Designing a minibinder against a Prevotella anti-sigma factor antagonist

The surface this binder covers is made of two helical stretches and an adjoining loop on an anti-sigma factor antagonist from Prevotella sp. It combines a patch of leucine and phenylalanine side chains with exposed glycine backbone and several polar and charged residues.

Target sequence: MFKITLSEQTEKLVFILVGDLDNAASPEAARGFEPVFERTDCNVLIDCTELNYISSSGLRILLNLYKHTHANHHWVTLKGMSNEVREVLVLGGFLQLFLTED

The starting binder is a helical protein of 85 residues that meets the target with its third and fourth helices.

Starting sequence: SPELSRRAREILRRLREGEDVEELAREVARIVIEEARENGEDITDVYFDVLFEFLDFASSKEEYRQLKELFDYILKELEEERRRQ

Computed backbone of the complex, before any changes:
């Protein structure tokens, strides 16, 4: 089960992820993140506090967010990752693409 | 790509069978560089495509540990190859 919620703030886009971002959830996640690709002027915060799992298709979505924001001189911050999710994200230097917060 | 998926599975099998991780990493690094050049692709995109293919086939903490070691060596090889360029 997966849910993505968008909040908009004055200076950044905030997304809240809940549940398992697996292969089945990836189309919904990609649709939920579409507002990022409609802009070139904002940073992105992804609240992972309630994110329990992320698959390789979820990582591809995050990579695409990085590429878009980085090309526009902005960044993606990942907040509140569990140890399990962090262990996946650190593989191969992937987590280094992002800013992190507790 | 289907071809990267096949290569990732083959290399993961060889890693499980005890082939030298540093030699496997050199092989993967060369594949990444050659694919990026031949297809005009960003080397970072190819690298992460390969990482994600390996991740798709890993299913245990021990396999994730093996992948971490492999990719640490791959990154080292890619950095060394960039300096030679």
């Amino acid at each position: 089960m997966f849910k993505i919620t968008l909040s908009e703030q004055t200076e950044k886009l905030v997304f809240i992820l809940v549940g398992d971002l697996d292969n089945a959830a990836s189309p919904e996640a990609a649709r939920g993140f579409e507002p990022v690709f409609e802009r070139t002027d904002c940073n992105v915060l992804i609240d992972c506090t309630e994110l329990n799992y992320i698959s390789s298709s979820g990582l591809r979505i995050l990579l695409n967010l990085y590429k878009h924001t980085h090309a526009n001189h902005h960044w993606v911050t990942l907040k509140g990752m569990s140890n399990e999710v962090r262990e996946v994200l650190v593989l191969g230097g992937f987590l280094q693409l992002f800013l992190t917060e507790d | 790509s289907p071809e990267l998926s096949r290569r990732a599975r083959e290399i993961l099998r060889r890693l499980r069978e005890g082939e030298d991780v540093e030699e496997l990493a050199r092989e993967v690094a060369r594949i990444v560089i050659e694919e990026a050049r031949e297809n005009g692709e960003d080397i970072t995109d190819v690298y992460f495509d390969v990482l994600f293919e390996f991740l798709d086939f890993a299913s245990s903490k021990e396999e994730y540990r093996q992948l971490k070691e492999l990719f640490d060596y791959i990154l080292k090889e890619l950095e060394e190859e960039r300096r030679r360029q």

All structures and outcomes here are computed, from scoring the interfaces of predicted complexes, and none is measured. Each variant is made from the best design so far, called the parent, and compared with it.

K68A shortens the binder's Lys68 in helix 4, which rests against target Leu91. Predicted affinity decreases, and the swap is dropped. Alanine only grazes Leu91, so the hydrocarbon stem of the lysine probably provides useful cover for that leucine.

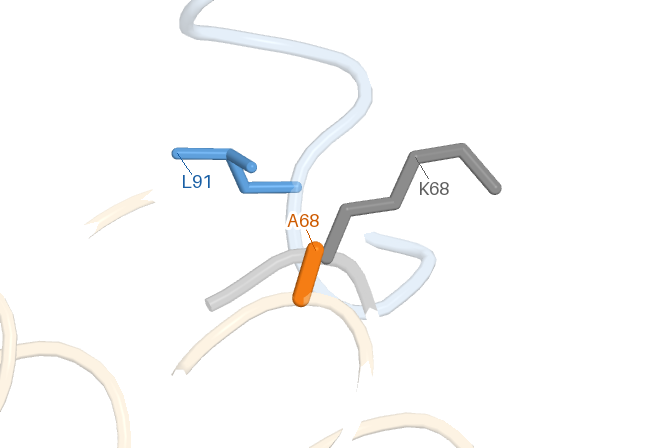
K68A beside target Leu91, with the old side chain in gray, the new one in orange and the target's residues in blue. Here and below, any dashes link polar atoms that lie close in one sampled model; the text counts only contacts that most of the models share.

F52Q/Y64F changes two binder aromatics. Phe52 in helix 3 lies against target Leu59, Arg60, Leu63 and Phe94, while Tyr64 in helix 4 touches target Leu91. The variant is far inferior by the score. It cannot be placed reliably on the target, so there are no new contacts to read. Putting a polar amide into a largely hydrophobic patch is a plausible cause, though the two swaps cannot be separated here.

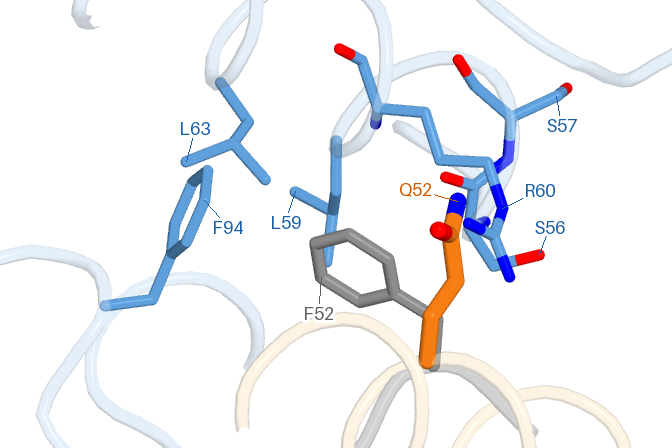
F52Q, with the variant laid onto the parent's pose, among target Ser56, Leu59, Arg60, Leu63 and Phe94.

F52N replaces the same ring on its own with a short amide. Predicted affinity is lower. Asn52 keeps only the contact with target Arg60, and the salt bridges rearrange: binder Asp49 moves from Arg60 to target Lys67, taking over from binder Asp45. The likely cost is the lost contact with the target's Leu59, Leu63 and Phe94.

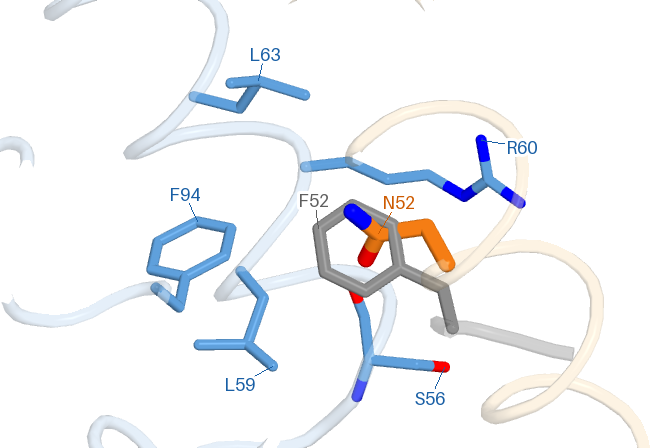
F52N with target Ser56, Leu59, Arg60, Leu63 and Phe94.

F48S acts one turn earlier in helix 3, where binder Phe48 meets target Leu63, Phe94 and Leu97. The swap is predicted to be strongly deleterious, and no dependable binding arrangement emerges. Serine is presumably too small and polar to cover these hydrophobic side chains.

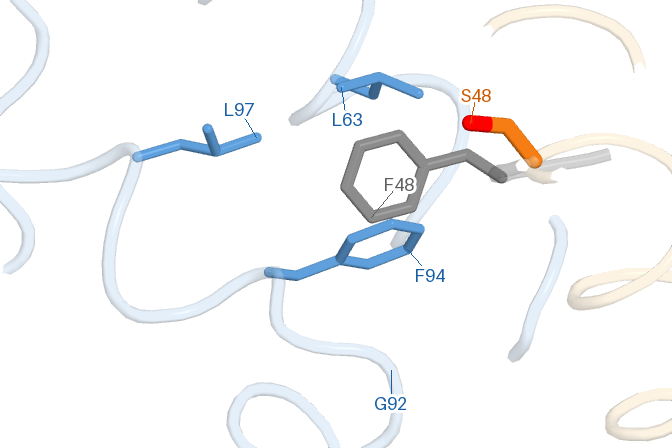
F48S with target Leu63, Gly92, Phe94 and Leu97.

L51A/K68N alters two binder residues facing the target's loop, Leu51 against Gly92 and Lys68 against Leu91. Predicted affinity decreases sharply. Ala51 makes only a glancing contact with target Phe94, while Asn68 still reaches Leu91. Thinner packing over the loop may be responsible, but neither swap is tested alone.

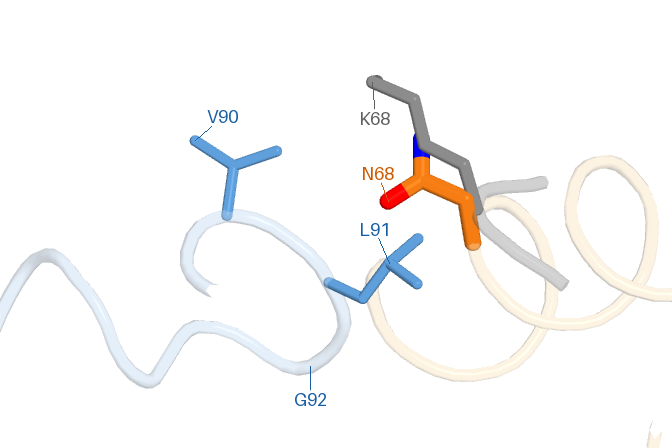
K68N beside target Val90, Leu91 and Gly92.

F52W puts a larger aromatic where binder Phe52 meets target Leu59, Arg60, Leu63 and Phe94. By the score, it is far inferior to the parent. The binder's placement becomes uncertain, which suggests that the site cannot easily accommodate an indole and that being aromatic is not enough.

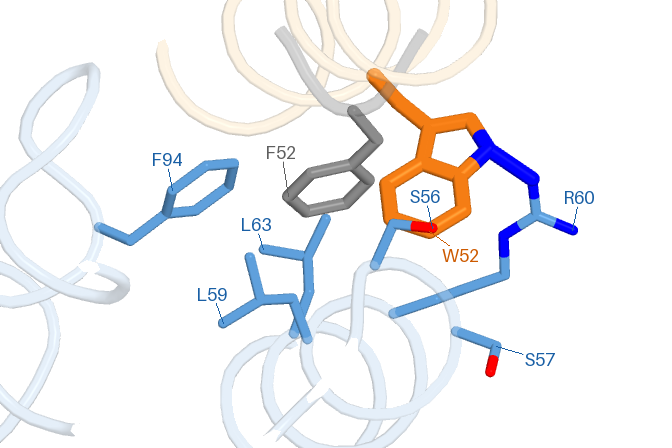
F52W among target Ser56, Leu59, Arg60, Leu63 and Phe94.

E53K/L55Y reverses the charge of binder Glu53, which forms a salt bridge with target Arg60, and enlarges binder Leu55, which touches target Leu91. The pair is predicted to be neutral, and the parent stays. Lys53 has no lasting contact, whereas Tyr55 hydrogen bonds to the backbone of target Ile54 and lies against the target's Ser55, Ser56, Leu59, Val88 and Leu91. A gain at one position may offset a loss at the other. Either way, a wider set of contacts does not guarantee a better design.

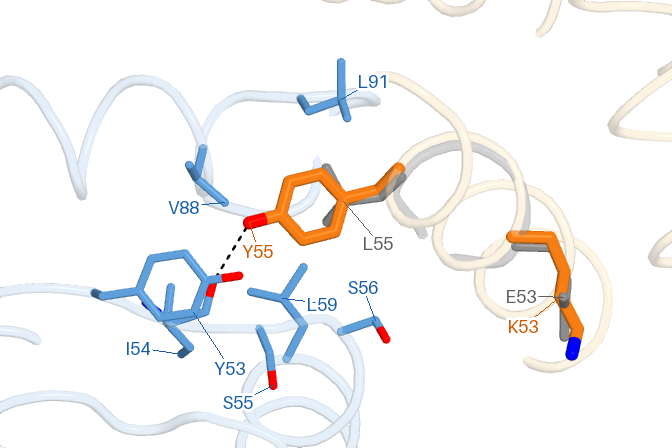
L55Y and E53K, with target residues including Ile54, Ser56, Leu59, Val88 and Leu91.

Y47H changes a helix 3 tyrosine that rests on target Gly92 and hydrogen bonds to its backbone. Predicted affinity is essentially unchanged, so the swap is not kept. His47 preserves the hydrogen bond, although both it and binder Leu51 lose their packing against Gly92, and binder Phe48 picks up target Gly93. The hydrogen bond may be the more important job at this position.

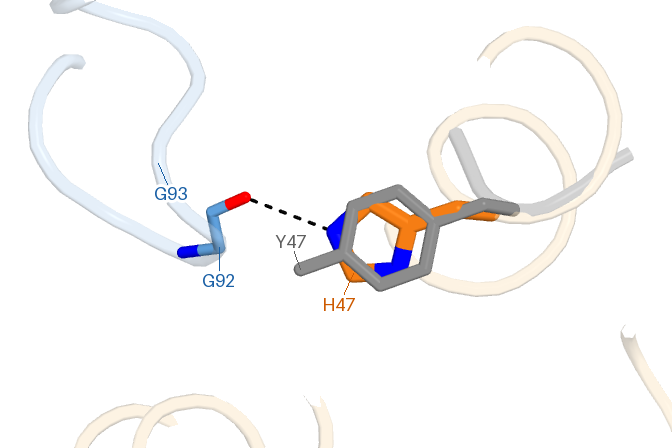
Y47H beside target Gly92 and Gly93.

D56T replaces the binder's Asp56 in helix 3, a hydrogen bond partner of the target's Ser56. Predicted affinity is much lower. Threonine only brushes target Ser56 and Arg60, and the bond is gone. A carboxylate probably suits this spot because it accepts a hydrogen bond from the serine while sitting near a positive arginine.

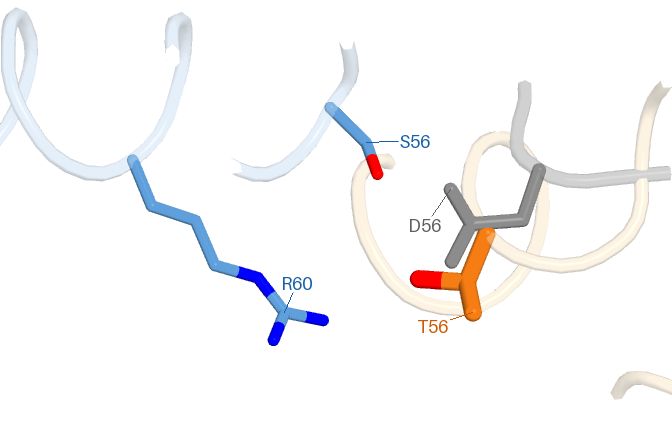
D56T with target Ser56 and Arg60.

F48I/F52Y changes both binder phenylalanines, which together cover target Leu59, Arg60, Leu63, Phe94 and Leu97. The combination is predicted to be strongly deleterious. The binder shifts, with Ile48 meeting target Leu63, Tyr66 and Leu97, and Tyr52 hydrogen bonding to target Asn64. Neither now reaches Phe94, and the original salt bridges of binder Asp45 and Asp49 are lost, with Asp49 turning to target Lys67. The new polar contacts apparently do not make up for the disturbed fit.

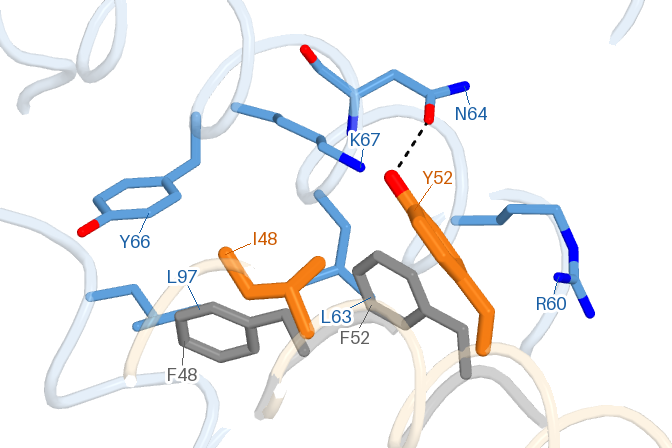
F52Y and F48I, with the old binder laid onto the new pose, near target Arg60, Leu63, Asn64, Tyr66, Lys67 and Leu97.

D45L removes the helix 3 carboxylate that pairs with target Lys67. Predicted affinity decreases. Leu45 lies against target Tyr66 and Lys67, and target Arg60 trades binder Asp49 for Asp56 as a salt bridge partner. Charge pairing seems to be worth more here than added hydrophobic contact.

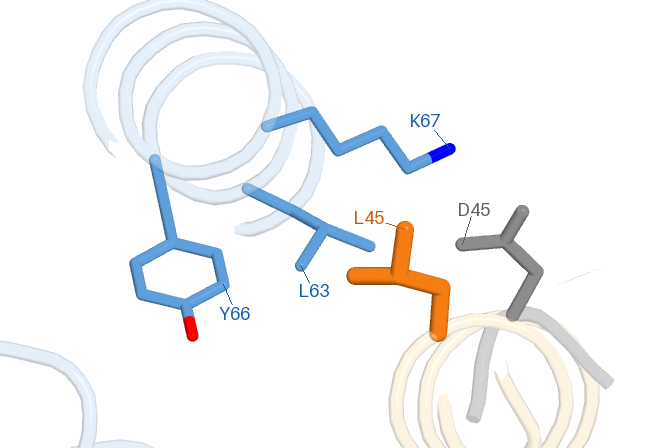
D45L with target Leu63, Tyr66 and Lys67.

L55I exchanges binder Leu55, which touches target Leu91, for its beta-branched isomer. Predicted affinity increases, and this variant becomes the parent. Ile55 still contacts Leu91, and a salt bridge appears between binder Lys61 in helix 4 and target Glu87. The altered shape may let the neighboring helix settle more favorably, so the benefit could be indirect.

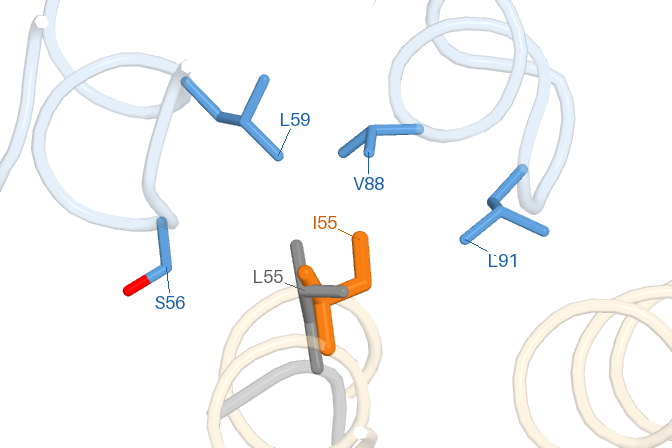
L55I with target Ser56, Leu59, Val88 and Leu91.

R37K, made on the parent that now carries Ile55, changes a helix 2 arginine with no persistent target contact. The swap is predicted to be neutral and is left behind. Lys37 also stays off the target, and an unchanged charge away from the interface would be expected to matter little.

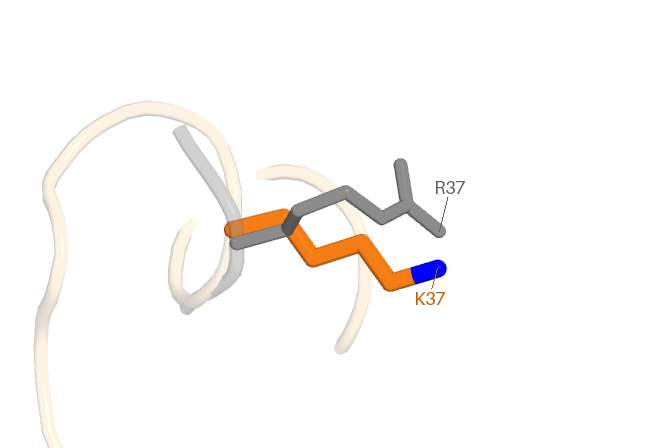
R37K, with no target residue close enough to be drawn.

L67Y enlarges binder Leu67 in helix 4, which only skims target Leu91. The variant is inferior by the score. Tyr67 makes no stable contact with the target, and so small a change at the interface does not readily explain the result. The ring might disturb the binder's own packing.

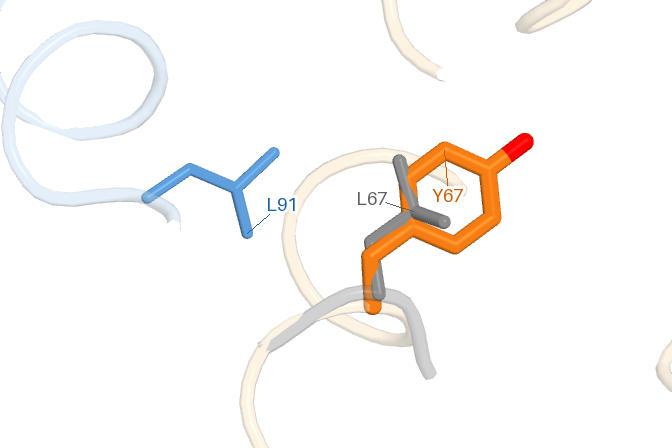
L67Y near target Leu91.

F52A cuts binder Phe52 down to a methyl group at its site against target Leu59, Arg60, Leu63 and Phe94. There is a large decrease in predicted affinity. Ala52 retains only Arg60, and contacts gained elsewhere, such as binder Phe48 with target Gly93, do not compensate. As with asparagine, the hydrophobic patch is probably left poorly covered.

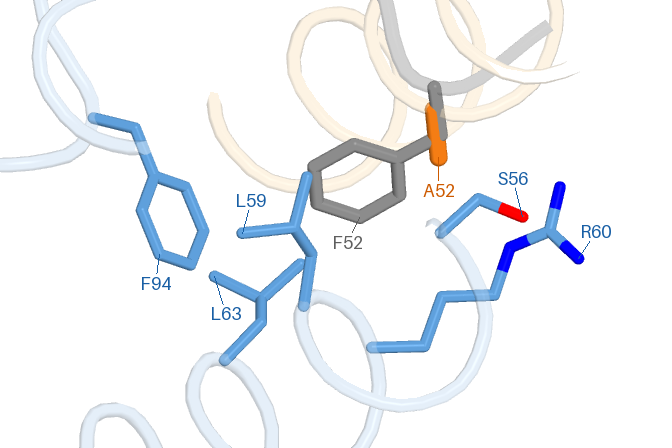
F52A with target Ser56, Leu59, Arg60, Leu63 and Phe94.

D20N/F48Y pairs a swap at binder Asp20, a loop residue with no regular target contact, with a hydroxyl added to the ring that meets target Leu63, Phe94 and Leu97. Predicted affinity holds level, and the parent is retained. Asn20 stays off the interface and Tyr48 keeps the same partners. Position 48 appears to tolerate a hydroxyl when the ring is preserved.

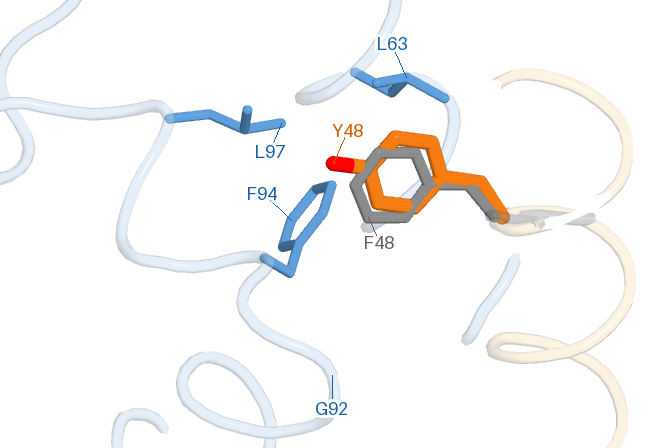
F48Y with target Leu63, Gly92, Phe94 and Leu97.

F52Y adds that hydroxyl to binder Phe52, the ring against target Leu59, Arg60, Leu63 and Phe94. Predicted affinity is far lower. Tyr52 contacts target Ser56, Leu59 and Arg60 but gives up Leu63 and Phe94, and the bridge from binder Lys61 to target Glu87 disappears. The hydroxyl is probably hard to bury here and pushes the ring out of place.

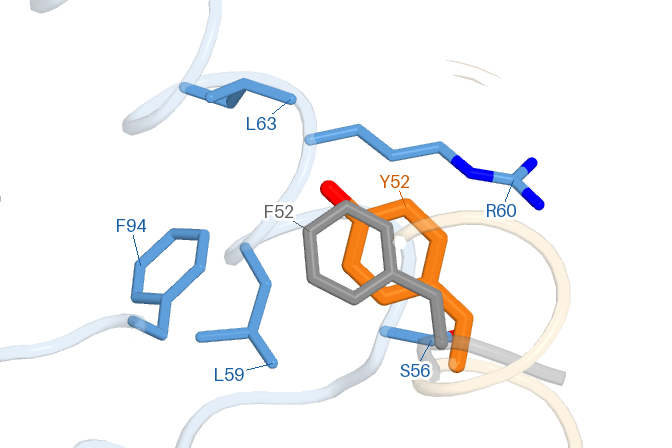
F52Y with target Ser56, Leu59, Arg60, Leu63 and Phe94.

A8I/L75R changes binder Ala8 in helix 1, which has no consistent target contact, and Leu75 in helix 4, which touches target Gly92. The pair is predicted to be beneficial, and both swaps are carried forward. Arg75 keeps the Gly92 contact and adds a hydrogen bond to target Gln96, while Ile8 remains off the interface. Arginine's long stem and polar tip offer a plausible explanation, but an effect of Ile8 on the binder's fold cannot be excluded.

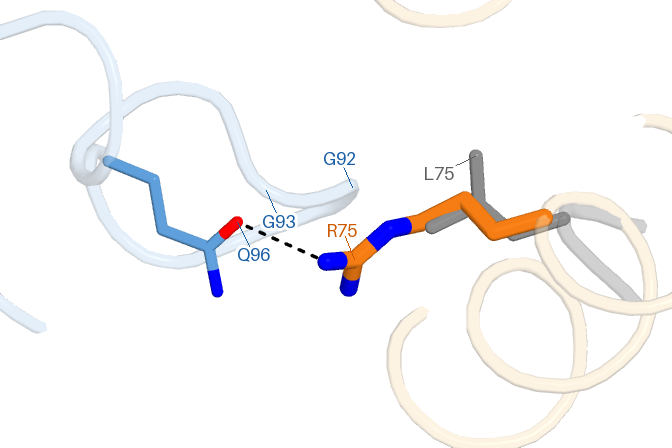
L75R with target Gly92, Gly93 and Gln96.

The best design overall is A8I/L55I/L75R. Its predicted affinity is much higher than that of the starting binder, and its interface is modelled with confidence.

Final sequence: SPELSRRIREILRRLREGEDVEELAREVARIVIEEARENGEDITDVYFDVLFEFIDFASSKEEYRQLKELFDYIRKELEEERRRQ

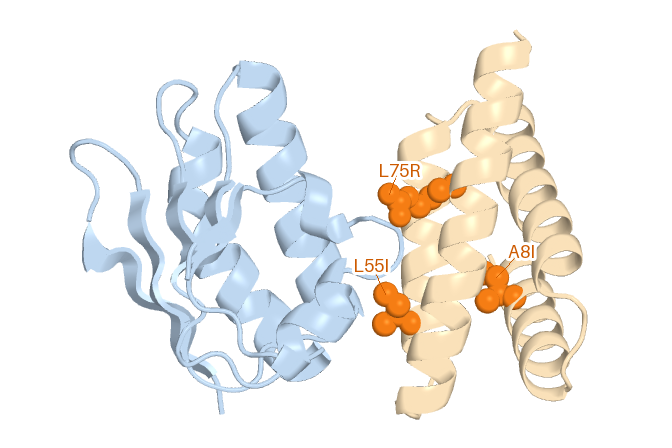
The whole final complex, with the target in pale blue, the binder in pale orange and the side chains that differ from the start as orange spheres.

For this target, the predictions favor two aromatic rings on the binder's third helix, covering the target's Leu59, Leu63, Phe94 and Leu97. Binder position 52 calls for phenylalanine, since alanine, asparagine, tyrosine and tryptophan each lower predicted affinity. Position 48 appears to accept phenylalanine or tyrosine, but fares poorly with serine. Around this core, the predictions favor acidic binder residues: Asp45 for target Lys67 and Asp56 for target Ser56. Binder Asp49 pairs with target Arg60, although no swap tests it.

Along the target's Leu91 and Gly92, the favored binder has a backbone hydrogen bond partner at position 47, either tyrosine or histidine, and isoleucine at 55, and it retains Leu51, Tyr64 and Lys68. Long basic side chains add polar contacts nearby, binder Lys61 with target Glu87 and binder Arg75, which arrives together with Ile8, with target Gln96. The changes to avoid, by these predictions, are resizing or adding polarity to the ring at 52, removing the ring at 48, giving up the carboxylates at 45 and 56, trimming the side chains over the target's loop, and placing tyrosine at 67.